The binder covered a mostly helical face of a tetratricopeptide repeat protein from Actinomycetes, where a strip of nonpolar side chains ran among histidines and charged residues. The starting minibinder had 64 residues, forming an arginine-rich leading loop and two helices. All structures and binding effects described here came from a structure prediction model, and none was measured in a laboratory.

Target sequence: MNALAEHHPHDPVAWPAYRMILPHALTLLDHAPPDTDTTRTSRLLNDLGHYLKGQGDLGTAIAYYARATDSHHRLSGPDHPDTLSLRSNLAGAYESAGDLGRAIPLFEATLADAERVLGSDHPTTRTIRSNLDKARST

Starting binder sequence: MRRRRRRRRRLTRAEFERALDVFLRFEAIYRAFLRKPGPGARRRLERAARAFARLMYTLFDDDR

Structure prediction before any mutation:
């Protein structure tokens, strides 16, 4: 998932343009008809989720990550690396909200799947493991 | 179908797909700007952002 964005949405160089489009992107997602999400929609949801989590709007960030995960799971399957990364991002948002009861089991399930599908040394697997270790320490 | 105030309406599939296409064009230009910043790239980025914003405004405009 972090590999999907070459730069963080809060990069100061791009901030004015991103701030201009953000309210409209939120409106677009909030007024979408059901079942229209694509993998490109999942990318938008993920990027907005990162931005919203950074702003402290954890409720909306969780909703967007969950929607992105669900859509990508249906479109590309549960074992796709992007689906695994989205699951990890969702777990991270639960962690940020203090909901370790949801965060830790989701990290654990996602790590097990990533180890099985990608291998223990894969960068995505390592990131998920690091995130789980952090959640268990917090 | 007559348009209503922005907060009260759902987009049709065609409207949603059109808006998403314009957003994704903005995002491609945004990524290109991040790879190679410059005055020309910034201008294209700003135009793309305004194009998306203008489309969204039009979709939710109630006959102004």
């Amino acid at each position: 998932m972090n590999a999907l964005a070459e730069h963080h949405p809060h990069d100061p160089v791009a901030w004015p343009a991103y701030r201009m489009i953000l309210p409209h992107a939120l409106t677009l997602l909030d007024h979408a008809p059901p079942d229209t999400d694509t993998t490109r929609t999942s990318r938008l949801l993920n990027d907005l989720g990162h931005y919203l989590k950074g702003q402290g709007d954890l409720g909306t960030a969780i909703a967007y990550y969950a929607r992105a995960t669900d859509s990508h799971h249906r479109l590309s399957g549960p074992d796709h690396p992007d689906t695994l990364s989205l699951r990890s991002n969702l777990a991270g948002a639960y962690e940020s909200a203090g909901d370790l009861g949801r965060a830790i089991p989701l990290f654990e399930a996602t790590l097990a799947d990533a180890e099985r599908v990608l291998g223990s040394d894969h960068p995505t697997t390592r990131t998920i493991r690091s995130n789980l270790d952090k959640a268990r320490s917090t | 179908m007559r348009r209503r105030r922005r907060r009260r309406r759902r987009l049709t599939r065609a409207e949603f797909e059109r808006a998403l296409d314009v957003f994704l064009r903005f995002e491609a230009i945004y990524r290109a700007f991040l790879r190679k910043p410059g005055p020309g790239a910034r201008r294209r980025l700003e135009r793309a952002a305004r194009a998306f914003a203008r489309l969204m405004y039009t979709l939710f405009d109630d006959d102004r």

Each round applied several mutations to the incumbent, the best design up to that point, so no mutation was ever tested alone.

Round 1 made F16I+F26K+F33E+F52Y. Among other contacts, these phenylalanines had rested on target Pro33, Ile21, Val13 and His24, respectively. All told, the variant was predicted to bind far more weakly. It had no reliable placement on the target, plausibly because two charges now stood where rings had covered nonpolar surface.

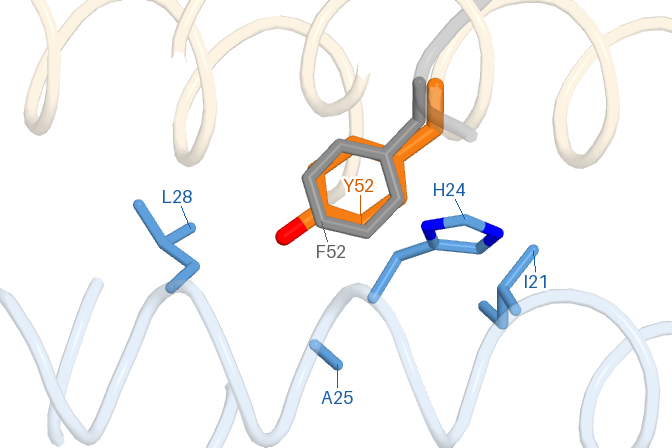
F52Y is shown beside target Ile21, His24, Ala25 and Leu28, with the old side chain gray, the new one orange and target residues blue. Here and below, any dashes link polar atoms that lie close in one sampled model; the text goes by what most predictions agree on, which may be fewer bonds.

Round 2 tried T12S+E27L+F33Y. Binder Thr12 had grazed target Pro33, Glu27 had sat near the like-charged target Asp47, and Phe33 had covered target Val13 and Ala14. Following these mutations, the target was expected to be bound worse than by the incumbent. Tyrosine kept the old ring's partners, while the serine and leucine found none. Removing an apparent charge clash may have left a greasy side chain with nothing to cover.

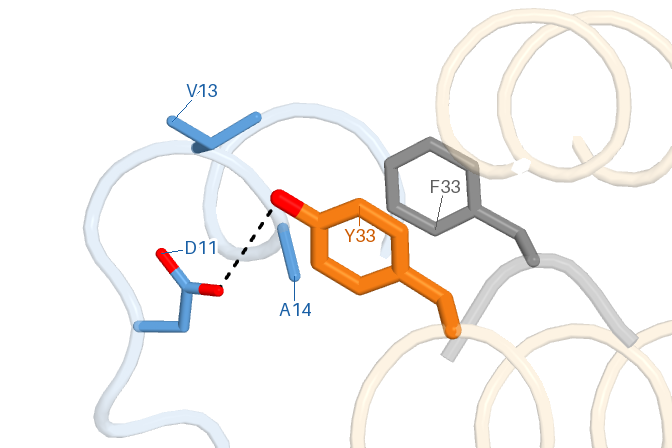
F33Y is shown with target Asp11, Val13 and Ala14.

Round 3 introduced R6M+F26I+R31D+F60A. Binder Arg6 had been free, Phe26 had lain on target Ala17 and Ile21, Arg31 had paired with target Asp47, and Phe60 had covered target Thr27 and His31. Against the target, the variant showed a loss in computed affinity. The new aspartate formed a salt bridge with target Arg43, but the isoleucine missed target Ala17 and the alanine missed target Thr27. Lost packing probably outweighed the new pairing.

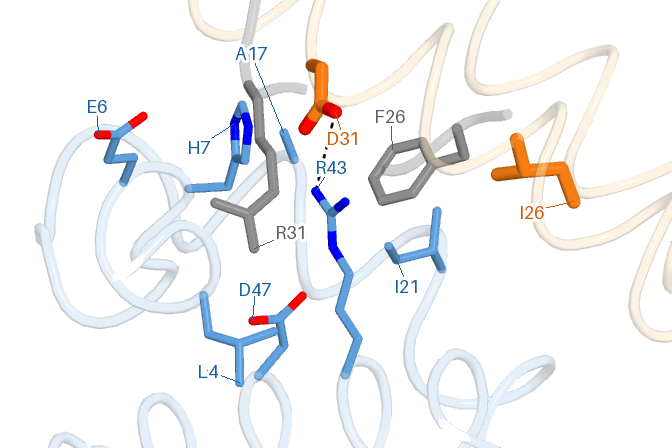
R31D and F26I are shown with target His7, Ala17, Ile21, Arg43 and Asp47.

In round 4, R6H+F26L+R35E replaced the binder's unengaged Arg6, its ring over target Ala17 and Ile21, and an arginine that had brushed target Glu6. For this variant, the modelled interface bound worse. Of the new residues only the leucine made contact, reaching target Ile21 alone. As with isoleucine, it may have been too small to span the patch.

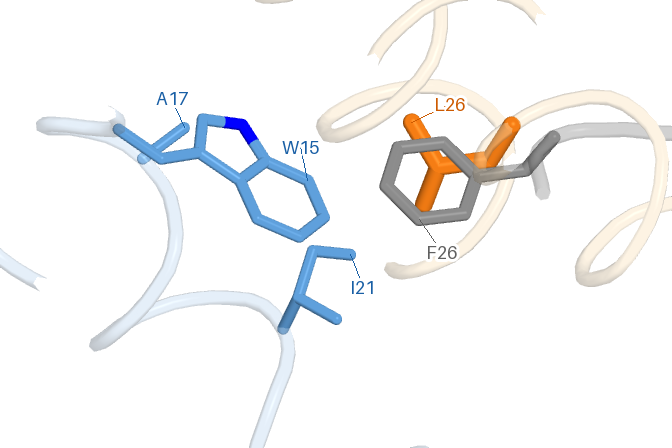
F26L is shown with target Trp15, Ala17 and Ile21.

Round 5 made R10H+R50F+M56Y. Binder Arg10 had skimmed target Asp30 through Ala32, Arg50 had leaned on target Met20, and Met56 had nestled among target His24, Thr27 and Leu28. Overall, predicted binding was far weaker. No dependable bound arrangement emerged, so contacts offered no explanation, although a rigid ring might fit poorly where flexible methionine had been.

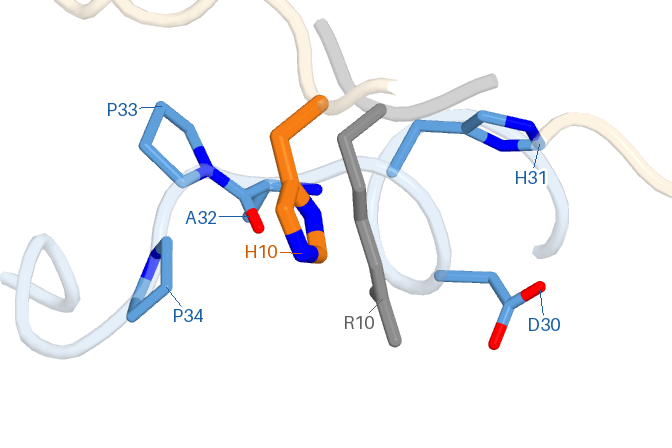
R10H is shown with target Asp30 through Pro34.

Round 6 tested E27L+R35K+A49N. Binder Glu27 had neighboured target Asp47, Arg35 had grazed target Glu6, and Ala49 had lightly met target Ala17, Met20 and Ile21. After the change, the target was predicted to be held far less well than by the incumbent. The binder could not be placed with confidence. One possible cause was the larger, polar asparagine facing a nonpolar patch.

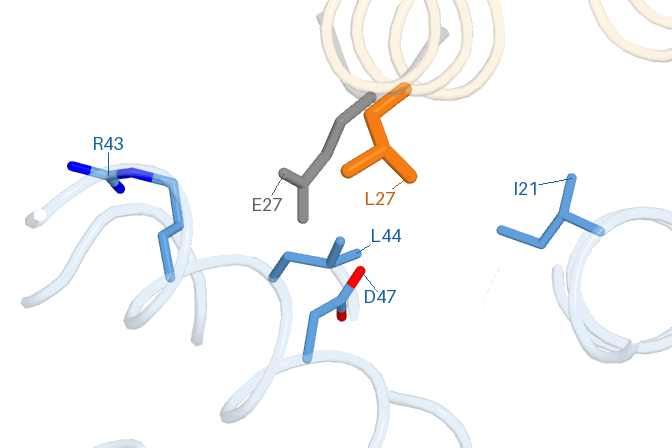
E27L is shown with target Ile21, Arg43, Leu44 and Asp47.

Round 7 tried R13E+Y30F+F33Y. Binder Arg13 had skimmed target Pro33, Asp35 and Thr36, Tyr30 had lain on target Ala14 and Tyr18, and Phe33 on target Val13 and Ala14. The result was a gain in predicted affinity, and the variant became the incumbent. The glutamate settled on target Pro33 and Thr36, the phenylalanine added target Leu4 and Trp15, and the tyrosine added target Asp11. Binder Glu27 also gained a hydrogen bond to target Tyr18. Shedding the hydroxyl at position 30 may have let that ring sit better among nonpolar neighbours.

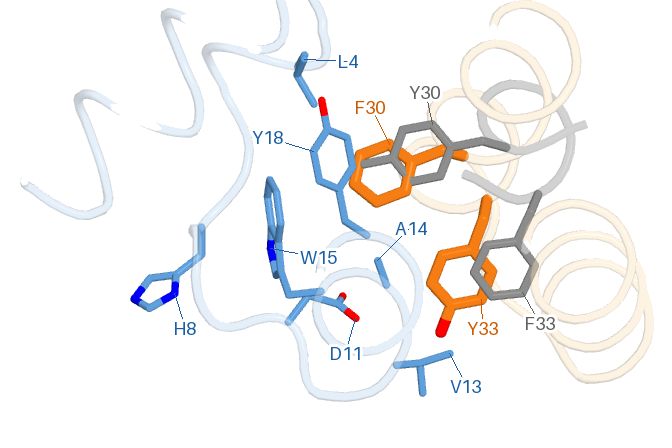
Y30F and F33Y are shown with target Leu4, Asp11, Val13, Ala14, Trp15 and Tyr18.

Round 8 introduced M1L+R10P+E27Q. Binder Met1 had lacked a stable partner, while Arg10 had hydrogen-bonded to the backbone of target Ala32, and Glu27 to target Tyr18. This variant's interface was computed to bind worse. All three new residues made only glancing contact, and the loss of both hydrogen bonds was a likely cost.

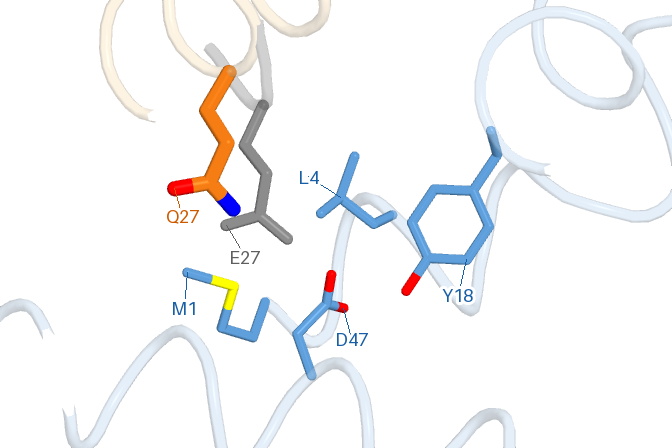
E27Q is shown with target Leu4, Tyr18 and Asp47.

Round 9 applied R3P+R4L+R9E to the binder's leading loop, where Arg3 and Arg4 had made no lasting contact and Arg9 had brushed target His31. All told, the variant was predicted to bind more strongly, and it was carried forward. The new leucine lay on target His24 and Thr27, and binder Met1 now reached target Met20 and His24. A less positive, more hydrophobic loop apparently could lie down on the target helix and extend the interface.

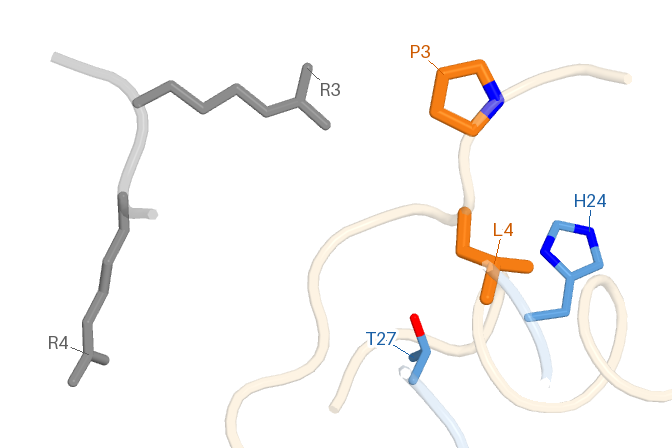
R4L and R3P are shown with target His24 and Thr27, the old binder laid onto the new pose.

Round 10 made R10P+L20Y+F52Y+M56N. Binder Arg10 had held target His31 and Ala32, Leu20 had touched target Arg40 and Leu44, and Phe52 and Met56 had shared target His24 and Leu28. Following these mutations, the target was expected to be bound about as well as by the incumbent, which stayed. The binder shifted, contacts thinned at positions 10, 52 and 56, and its Tyr20 met target Leu28 and Arg40. Fresh packing by binder Phe23, Phe26 and Phe30 may have compensated.

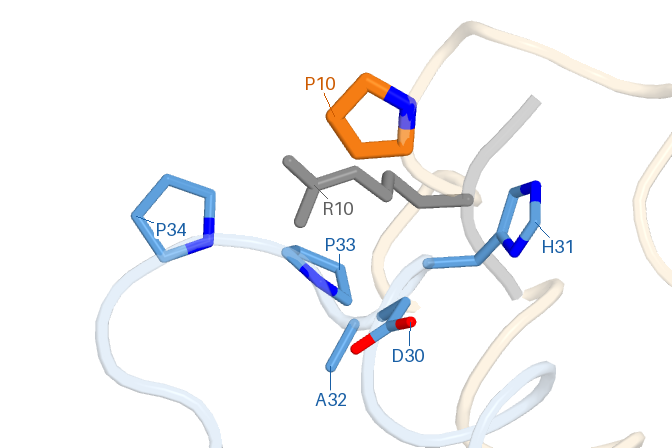
R10P is shown with target Asp30 through Pro34.

Round 11 tested L4V+L20W+F30M+R31N. Binder Leu4 had covered target His24 and Thr27, Leu20 had met target Arg40 and Leu44, Phe30 had lain on target Ala14 and Tyr18, and Arg31 had paired with target Asp47. Against the target, the variant showed a large loss in modelled affinity. Tryptophan added target Thr41, but valine disengaged, methionine kept only target Ala14, and asparagine turned to target Ala3 and His7. Losing the salt bridge and loosening the loop probably both contributed.

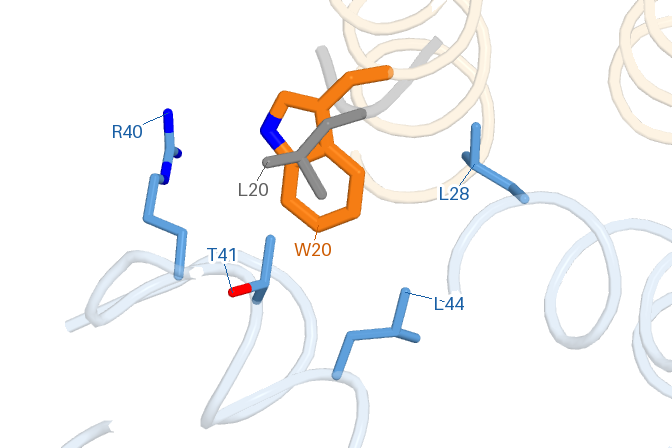
L20W is shown with target Leu28, Arg40, Thr41 and Leu44.

Round 12 tried M1L+A19G+Y33I+E46L. Binder Met1 had rested on target Met20, Ile21 and His24, Ala19 on target Leu28, and Tyr33 on target Val13 and Ala14, while binder Glu46 had been free. For this variant, the interface was predicted to bind better, making it the incumbent. Binder Leu1 kept methionine's partners, Gly19 nearly lost contact, Ile33 met target Asp11, and Leu46 covered target Val13. Binder Phe16, Phe26 and Leu34 also gained packing, so broader nonpolar coverage was a plausible reason.

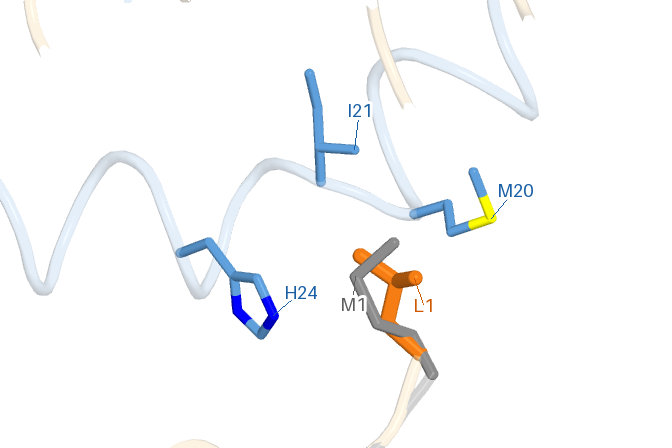
M1L is shown with target Met20, Ile21 and His24.

Round 13 introduced L1M+R10E+F26Y+M56W. Binder Leu1 and Phe26 had shared target Ile21, Arg10 had bonded to the backbone of target Asp30 and Ala32, and Met56 had touched target His24, Thr27 and Leu28. Taken together, the mutations gave far weaker computed binding. The glutamate and tyrosine disengaged, methionine kept only target His24, and tryptophan missed target Thr27. A glutamate side chain cannot donate hydrogen bonds to backbone carbonyls, and the tyrosine hydroxyl may have suited the nonpolar patch poorly.

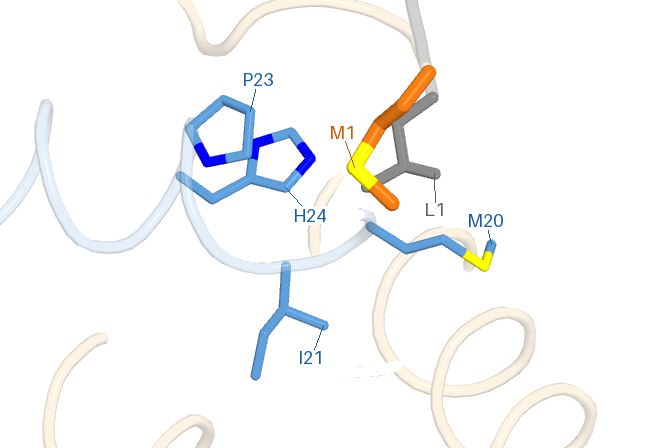
L1M is shown with target Met20, Ile21, Pro23 and His24.

Round 14 made R2K+F30R+R42N. Binder Arg2 had grazed target His24, Phe30 had sat among target Leu4, Ala14, Trp15 and Tyr18, and Arg42 had formed a salt bridge with target Asp11. Afterwards, the target was predicted to be bound worse than by the incumbent. The lysine changed little, the new arginine missed target Leu4 and Trp15, and the asparagine lost the bridge. A charge at position 30 was probably a poor match for that hydrophobic site.

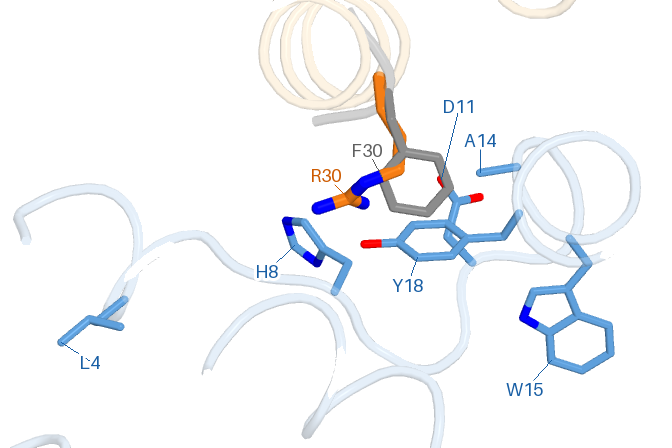
F30R is shown with target Leu4, Ala14, Trp15 and Tyr18.

Round 15 tested L4M+L20Q+R31M. Binder Leu4 had lain on target His24 and Thr27, Leu20 on target Arg40 and Leu44, and Arg31 had paired with target Asp47. The variant registered a large drop in predicted affinity. Binder Met4 found no stable partner, Gln20 hydrogen-bonded to target Thr41, and Met31 moved to target His7. The new hydrogen bond seemingly could not repay the lost loop packing and salt bridge.

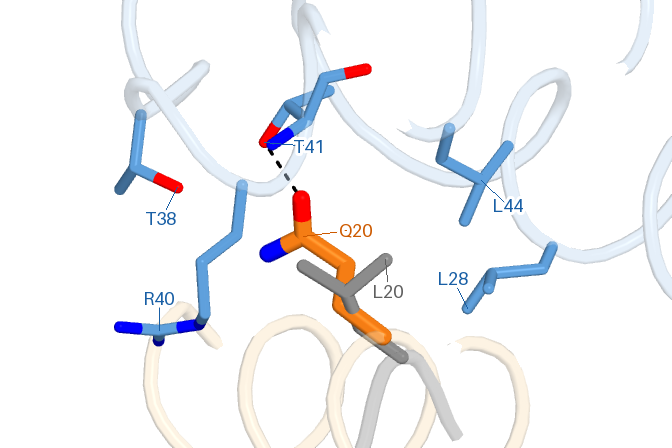
L20Q is shown with target Arg40, Thr41 and Leu44.

In round 16, R7L+R10A+F60L changed three binder residues that had all pressed against target His31. For this variant, the modelled interface bound far worse. Binder Leu7 still met that histidine, but Ala10 hardly reached it and Leu60 kept only target Thr27. The binder shifted, and its Leu11 lost a backbone hydrogen bond to the same histidine, suggesting that this cluster had helped hold the loop in register.

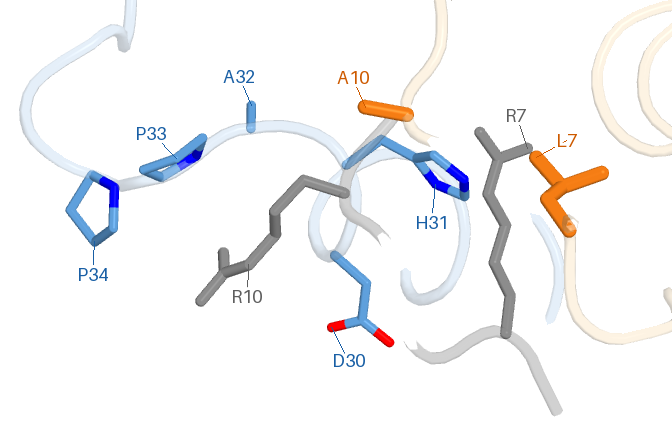
R10A and R7L are shown with target Asp30 through Pro34.

Round 17 tried L4R+F23V+Y57I. Binder Leu4 had covered target His24 and Thr27, Phe23 had spanned target Ile21, Ala25 and Leu44, and Tyr57 had brushed target His24. In sum, the variant was expected to bind far more weakly. The arginine and isoleucine made no lasting contact, the valine kept only target Leu44, and binder Leu1 lost its packing as the pose moved. Valine was probably too short to bridge the target helices, and arginine may have released the loop.

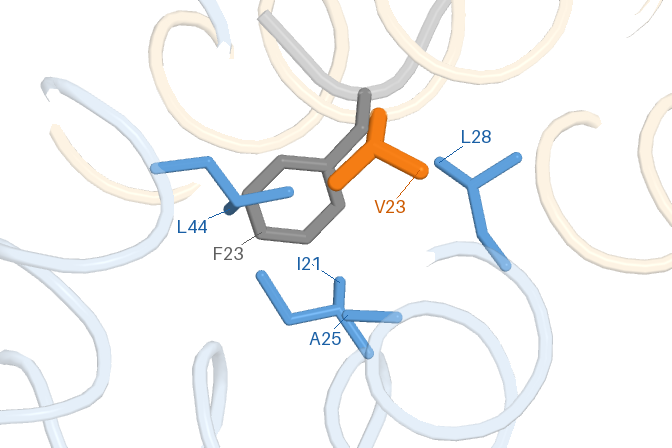
F23V is shown with target Ile21, Ala25, Leu28 and Leu44.

Round 18 introduced E13R+R31P+M56Y. Binder Glu13 had rested on target Pro33 and Thr36, Arg31 had bridged to target Asp47, and Met56 had touched target His24, Thr27 and Leu28. With these mutations, the target was predicted to be bound far worse than by the incumbent. The arginine only skimmed the surface, the proline disengaged, and the tyrosine kept just target His24. Besides removing the salt bridge, proline may have distorted the binder's first helix.

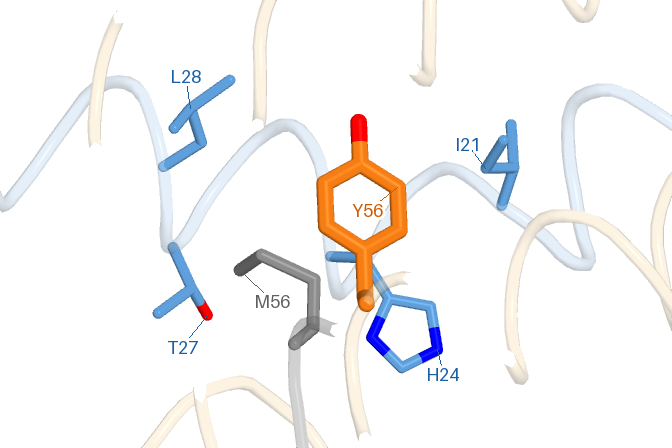
M56Y is shown with target Ile21, His24, Thr27 and Leu28.

Round 19 made E13R+L20F+F30G+F60W. Binder Glu13 had met target Pro33 and Thr36, Leu20 had touched target Arg40 and Leu44, Phe30 had filled the site by target Trp15, and Phe60 had covered target Thr27 and His31. Against the target, the variant showed a large loss in computed affinity. In a shifted pose, both new rings reached target Leu28, the arginine made only faint contact, and the glycine made none that lasted. Emptying the site at position 30 was a likely contributor.

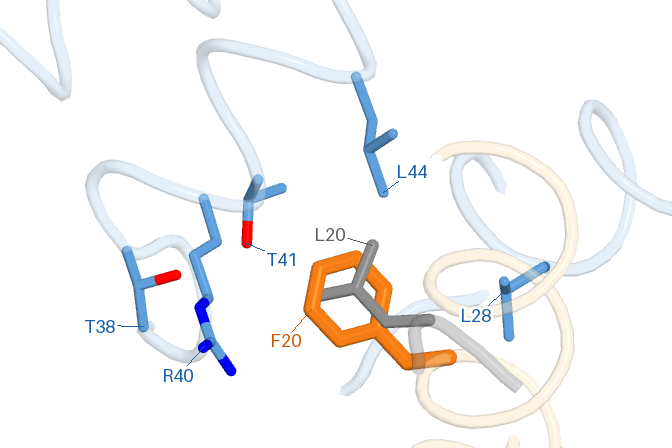
L20F is shown with target Leu28, Arg40, Thr41 and Leu44.

The best design overall came from round 12 and had accumulated M1L+R3P+R4L+R9E+R13E+A19G+Y30F+F33I+E46L relative to the start. It was predicted to bind far better than the starting design, with a confidently modelled interface.

Final binder sequence: LRPLRRRRERLTEAEFERGLDVFLRFEAIFRAILRKPGPGARRRLLRAARAFARLMYTLFDDDR

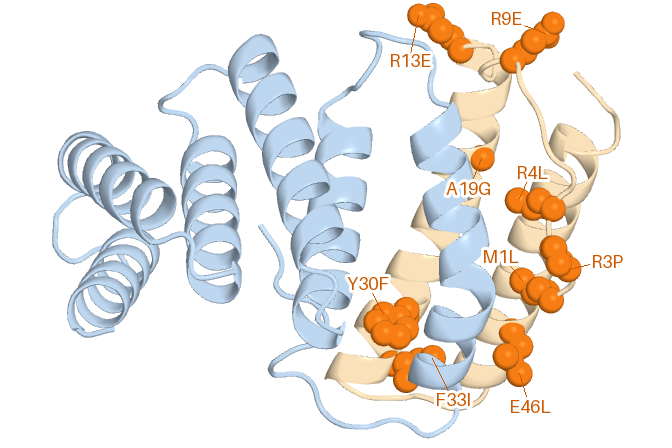
The whole final complex is shown with the target pale blue, the binder pale orange and side chains that differ from the start as orange spheres.

The predictions favored a binder that covered the target's nonpolar strip from end to end. Phenylalanines at binder positions 16, 23, 26 and 30 carried the first helix, from target Pro33 across Ile21 to Trp15. Binder Phe52, Met56 and Phe60 followed the target helix from Ile21 to His31, although positions 52 and 56 tolerated change in one shifted pose. Leucines at binder positions 1, 4 and 46 widened the coverage. Around the rim, the favored design used binder Arg31 and Arg42 against target Asp47 and Asp11, binder Glu17 and Asp21 against target Arg40, and loop hydrogen bonds around target His31.

With the caution that mutations always came in groups, the predictions disfavored smaller side chains at binder positions 23, 26, 30 and 60, charges or hydroxyls at 26 and 30, and bulky rings at 56. They also favored keeping binder Leu4, Arg31 and even Glu27, despite its like-charged neighbour on the target.